The starting design is an 86-residue minibinder that rests its second and third helices against the target, a DUF4886 domain-containing protein from the Terrabacteria group.

Target sequence: MRILMLGNSFTFTNNLPQRLAGLTGAEVVHHTRGGARLSEHLNPGTKLGAQTQAALKNERWDYVVLQEMSHGPITTPKRFFSSVKLLCEQIRENGAVPVLYATWAYQKGGDKLAAKGWDYDEMARSMSGAYHRAAQENHALIADVGQRFYELSDAQDLYAPDGVHPNELGSRIAAQTIAAVIQSHKERQL

Starting binder sequence: QNPGFAFLEAAFAEANARYGGSDDPAEKAFVDDLLEILNVARASLREYEENLADGGDPALLKDEFDETMEILVREARGIIEKFEAR

On binder helix 2, E36 touches target K47, V40 lies against target E40 and T46, E47 hydrogen-bonds to target S39, and D54 forms a salt bridge with target K78. On helix 3, D63 pairs with target K116, while E67 reaches target H71, K112 and K116. Between them, binder E64 pairs with target R37 and nestles against target M69, H71 and T76.

All structures and changes in binding here come from computation, not experiment. Each step alters the parent, meaning the best design so far, and all substitutions are in the binder.

Is the D63L+E64L variant likely to gain or lose affinity for the target?

It is predicted to lose a great deal. The two leucines remove the charges that pair with target K116 and R37, and the variant has no reliable modelled position on the target. This step cannot divide the cost between them, and the starting design remains the parent.

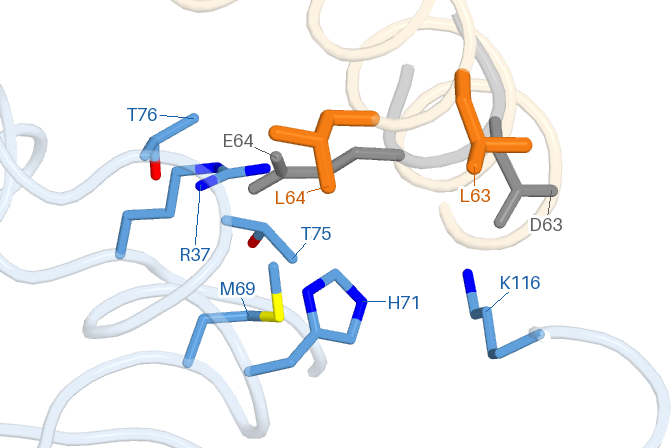
D63L+E64L is shown near target R37, M69, H71 and K116, with old side chains gray, new ones orange and target residues blue. Throughout, dashed lines are the polar contacts of just the one model drawn; the text counts only contacts that most of the models share.

If E36K+N51Y were made, would binding suffer?

Yes, predicted binding suffers badly. In the parent, binder E36 hydrogen-bonds to the backbone of target K47, while binder N51 only grazes target T76 and R79. A lysine might repel K47 and a tyrosine might crowd its neighbors, but the variant's placement is too uncertain to tell.

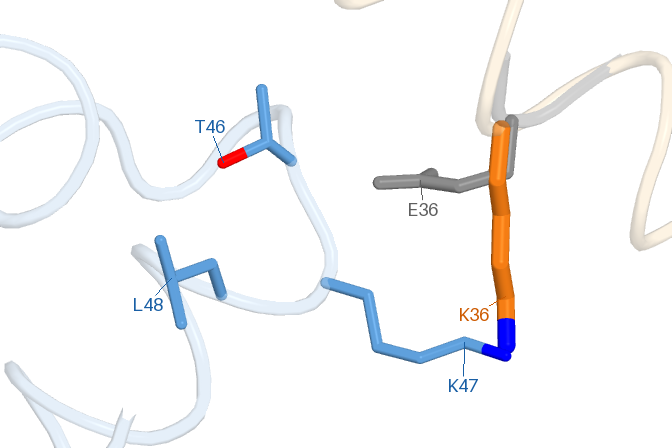
E36K is overlaid on the parent's pose beside target T46, K47 and L48.

Does N51R+E64R outperform the parent at binding?

No, it is computed to underperform by a wide margin. One arginine lands near target R79, and the other replaces the acidic partner of target R37. Charge repulsion is a plausible cause, though no dependable bound structure emerges to show it.

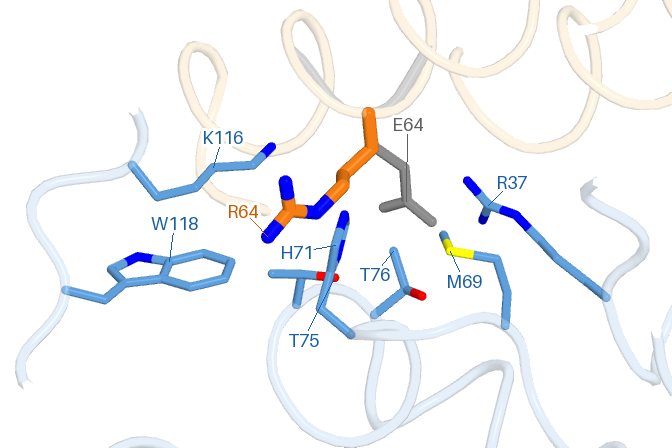
E64R is overlaid on the parent's pose among target R37, M69, H71 and T76.

Should I37V+N51E bind the target worse than the parent?

No, it is expected to bind far better. Binder position 37 makes no lasting target contact with either side chain. At 51, glutamate turns a glancing touch into packing and a salt bridge with target R79. That pairing is an appealing explanation, but neither substitution is tested alone here. Both carry forward.

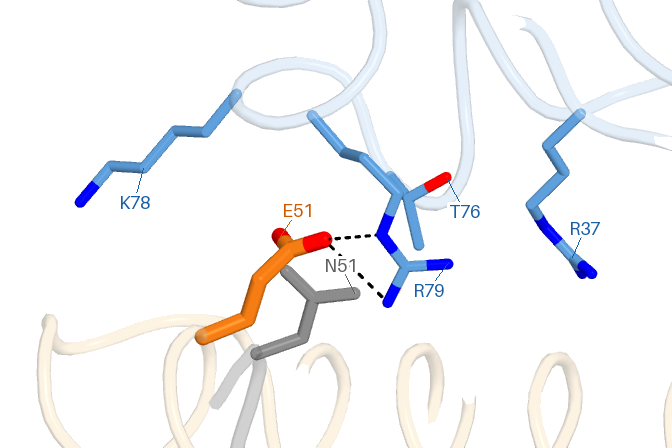
N51E is shown with target R37, T76, K78 and R79.

Does D54E compromise binding?

No, predicted binding stays intact. The aspartate has a salt bridge and a backbone hydrogen bond with target K78, whereas the longer glutamate hardly meets it. This suggests that the pairing contributes little, as is common for exposed salt bridges. The parent keeps D54.

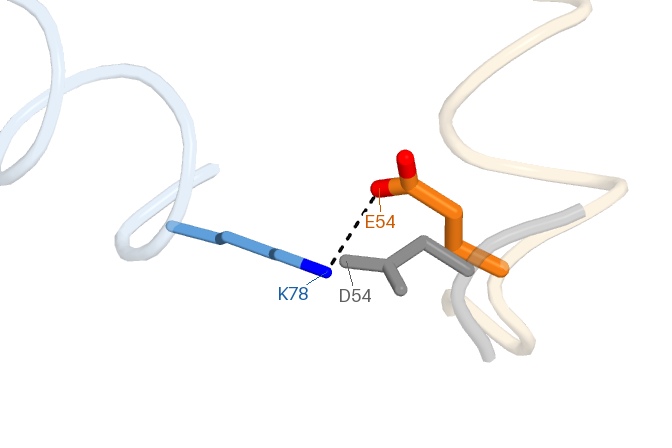
D54E is shown beside target K78.

Is E67Y+E75Y likely to raise or lower affinity?

It is predicted to lower it sharply. Binder Y67 leans on target M69, giving up glutamate's hydrogen bond to target H71 and salt bridges with target K112 and K116. Binder Y75 trades a salt bridge with target R33 for packing against R33 and neighboring G34, plus a hydrogen bond to the G34 backbone. The rings apparently cannot make up for the lost charge pairs, and neither is kept.

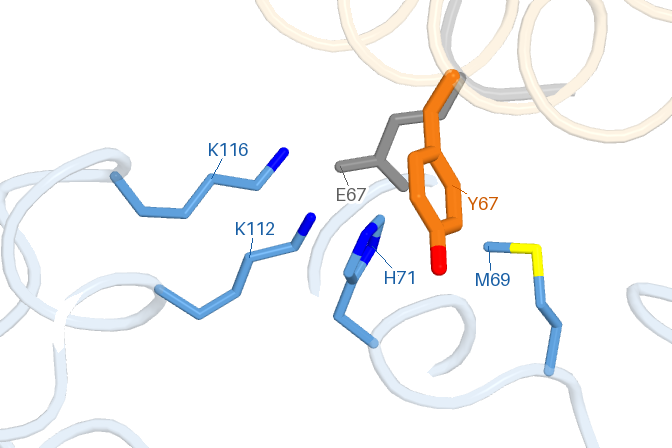
E67Y is shown with target M69, H71, K112 and K116.

Would binding suffer with E47T+E51Q?

Yes, severely, according to the prediction. In the parent, both glutamates pair with target R79, and binder E47 also hydrogen-bonds to target S39. The neutral replacements yield no trustworthy bound arrangement. Glutamine is about the size of glutamate, so lost charge is a reasonable suspect, although threonine's shorter reach may matter too.

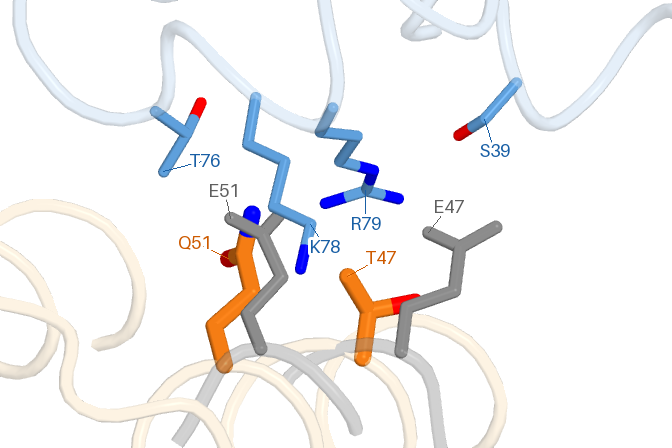
E47T+E51Q is shown with target S39, T76, K78 and R79.

Does D54Q+L61N bind better than the parent?

No, its modelled binding is weaker. Binder Q54 retains the backbone hydrogen bond with target K78 but loses the salt bridge. Binder L61 skims target T76, and N61 skims both T76 and R79. Nearby, binder E51 loses its hold on target R79. Since D54E gives up the K78 bridge with no evident cost, this indirect loss may matter more.

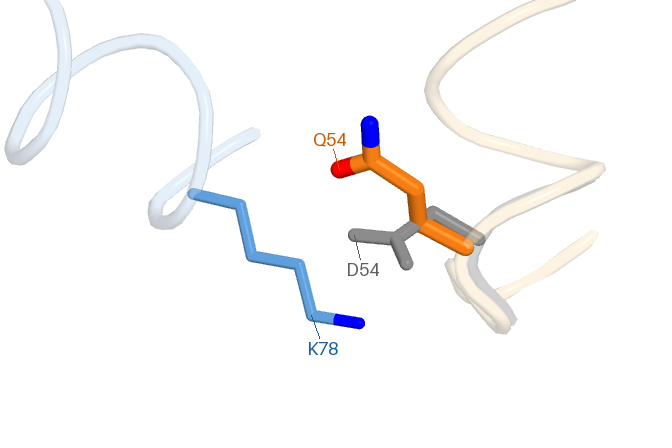
D54Q is shown next to target K78.

Should E36D be expected to bind worse than the parent?

No, it is predicted to bind better. The shorter aspartate still rests against target K47 and hydrogen-bonds to its backbone, but no longer lies against target T46. These contacts do not explain the gain. D36 joins V37 and E51 in the parent.

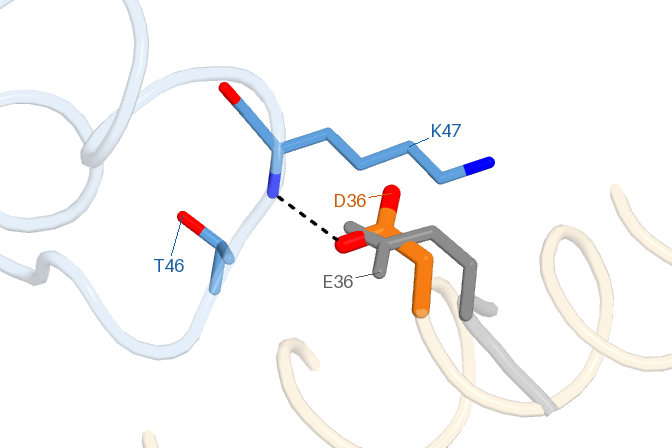
E36D is shown beside target T46 and K47.

Is binding compromised by V40Y+Y48H?

Yes, computed binding weakens. Binder V40 fits against target E40 and T46, while the tyrosine spreads over target R33, A36 and E40 and hydrogen-bonds to the backbone of target G35 and R37. Binder H48 loses Y48's faint touch on target R79. Elsewhere, binder D32, D36 and I71 gain contacts with target K47, R33 and G34, respectively. The added contacts leave the decline unexplained, and both substitutions are dropped.

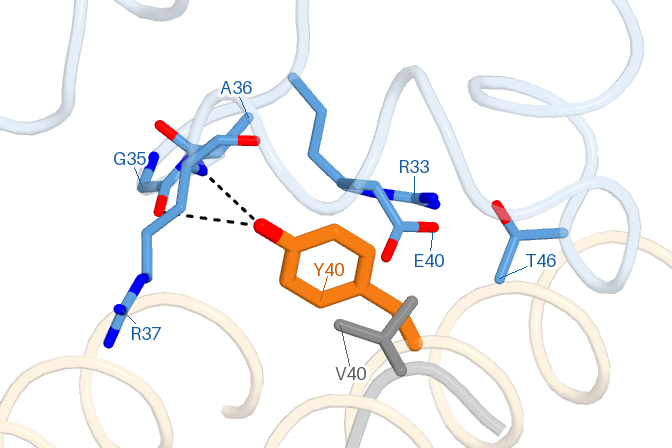
V40Y is shown among target R33, G35, A36, R37, E40 and T46.

Is E51K likely to gain or lose affinity?

A large loss is predicted. Binder E51 sits against target T76 and R79 and pairs with the arginine, while the lysine variant cannot be placed with confidence. This lone substitution shows that position 51 matters, probably because reversing its charge turns attraction into repulsion.

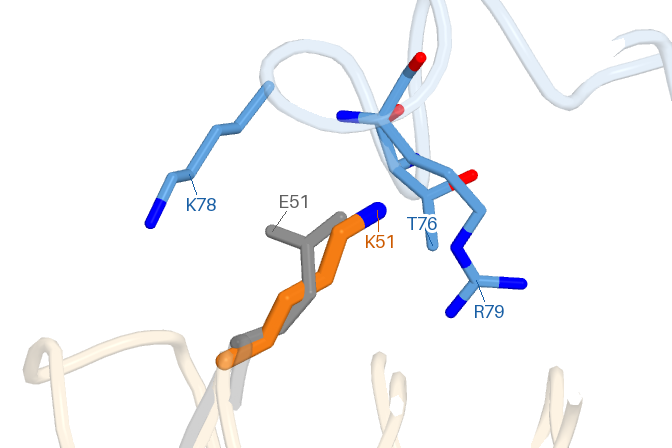
E51K is overlaid on the parent's pose near target T76, K78 and R79.

If E64M were made, would binding suffer?

No, predicted binding improves. Methionine gives up glutamate's salt bridge with target R37 and hydrogen bond to target T75, and settles against target M69, H71 and T76. Meanwhile, binder E47 shifts its salt bridge from target R79 to R37 and gains a backbone hydrogen bond with R79, which binder E50 now pairs with. A flexible nonpolar chain seems to suit this patch when other acids can serve the arginines. M64 carries forward.

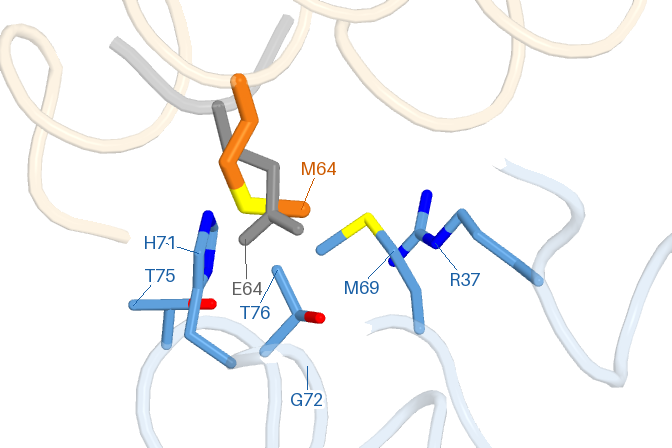
E64M is shown among target R37, M69, H71, T75 and T76.

Does E75L outperform the parent?

No, the two are computed to bind alike. Binder E75 lies along target R33 and forms a salt bridge with it, while leucine only brushes it. The bridge appears dispensable, which points toward position 67 in the earlier double tyrosine loss, though leucine is an imperfect stand-in for tyrosine. E75 stays.

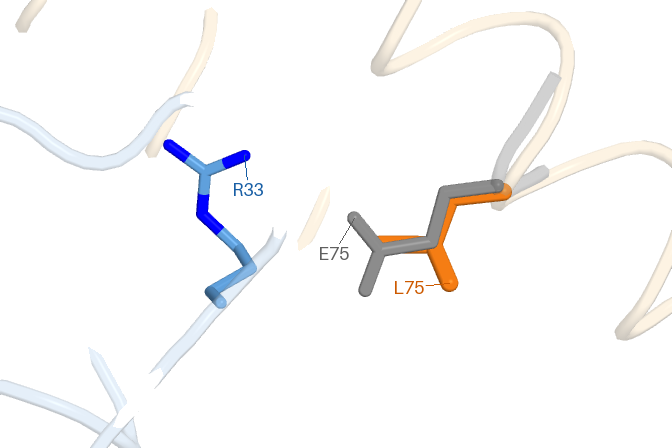
E75L is shown beside target R33.

Should E51S+L60W bind less well than the parent?

Yes, it is expected to bind far worse. Serine loses E51's salt bridges with target R37 and R79 and its contact with target T76. Binder E47 also loses its R37 bridge and its backbone hydrogen bond with R79. The tryptophan presses against target W118, which leucine scarcely reaches, and binder I71 picks up target G35. The new packing seems a poor exchange for the charged network, although the substitutions are not separated.

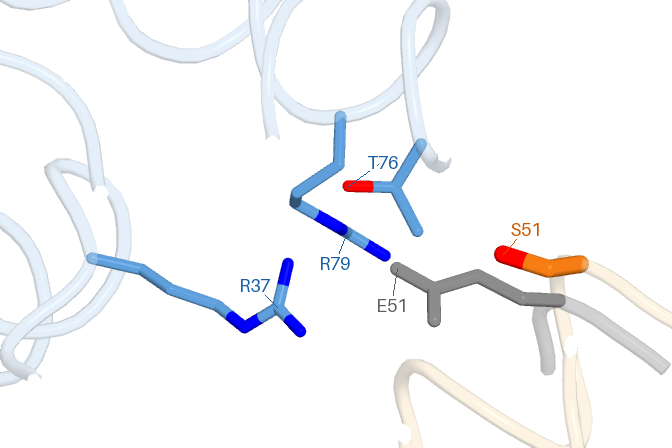
E51S is shown with target R37, T76 and R79.

Does E47H compromise binding?

Yes, modelled binding declines. Histidine preserves the packing and backbone hydrogen bond with target R79, but loses the salt bridge with target R37 and the hydrogen bond to target S39. Binder E51 lets go of R37 as well. The carboxylate at 47 therefore seems to help organize this cluster.

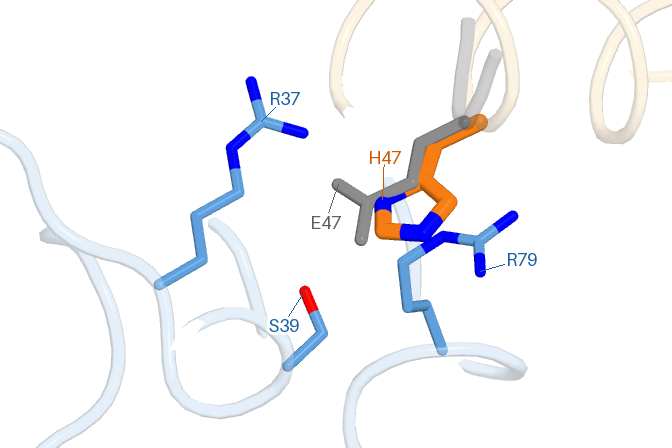
E47H is shown with target R37, S39 and R79.

Is D33W likely to gain or lose affinity?

Likely neither, as predicted affinity holds. Binder D33 forms a salt bridge with target K47, and tryptophan lies against that lysine instead. Either the two interactions are comparable or the position matters little. The parent keeps D33.

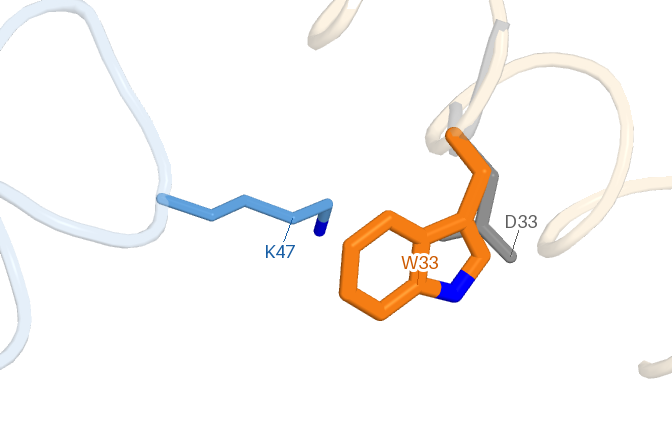
D33W is shown next to target K47.

The best design overall carries E36D+I37V+N51E+E64M. It is predicted to bind far better than the start, and its interface is modelled with confidence.

Final binder sequence: QNPGFAFLEAAFAEANARYGGSDDPAEKAFVDDLLDVLNVARASLREYEEELADGGDPALLKDMFDETMEILVREARGIIEKFEAR

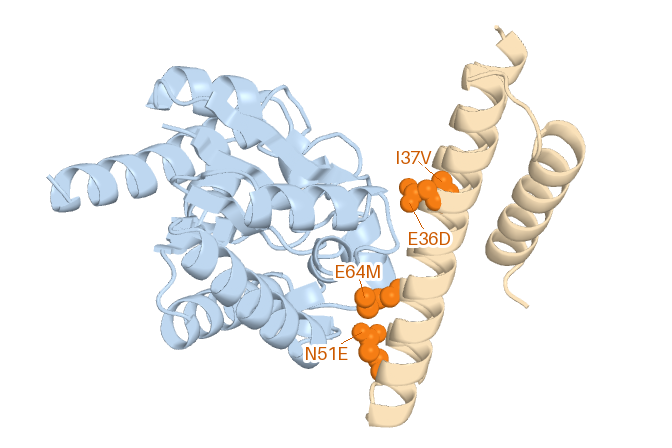
The final complex shows the target in pale blue and the binder in pale orange, with side chains that differ from the start as orange spheres.

What does this target want from a binder?

The predictions favor an acidic face with a few well-placed nonpolar side chains. Binder E47 and E51 have the strongest support, together engaging target R37, S39 and R79. Methionine is preferred to glutamate at binder position 64, against target M69, H71 and T76, and aspartate is preferred to glutamate at 36, beside target K47. Paired substitutions give less direct support for keeping binder D63 and E67 near the target's K112 and K116, and a compact valine at binder position 40.

Binder positions 33, 54 and 75 each tolerate a substitution that removes a salt bridge, so not every charge pair appears equally valuable. The predictions disfavor a positive charge at 51, removing the acids at 47 and 51, and trading the charged network for bulky aromatic packing.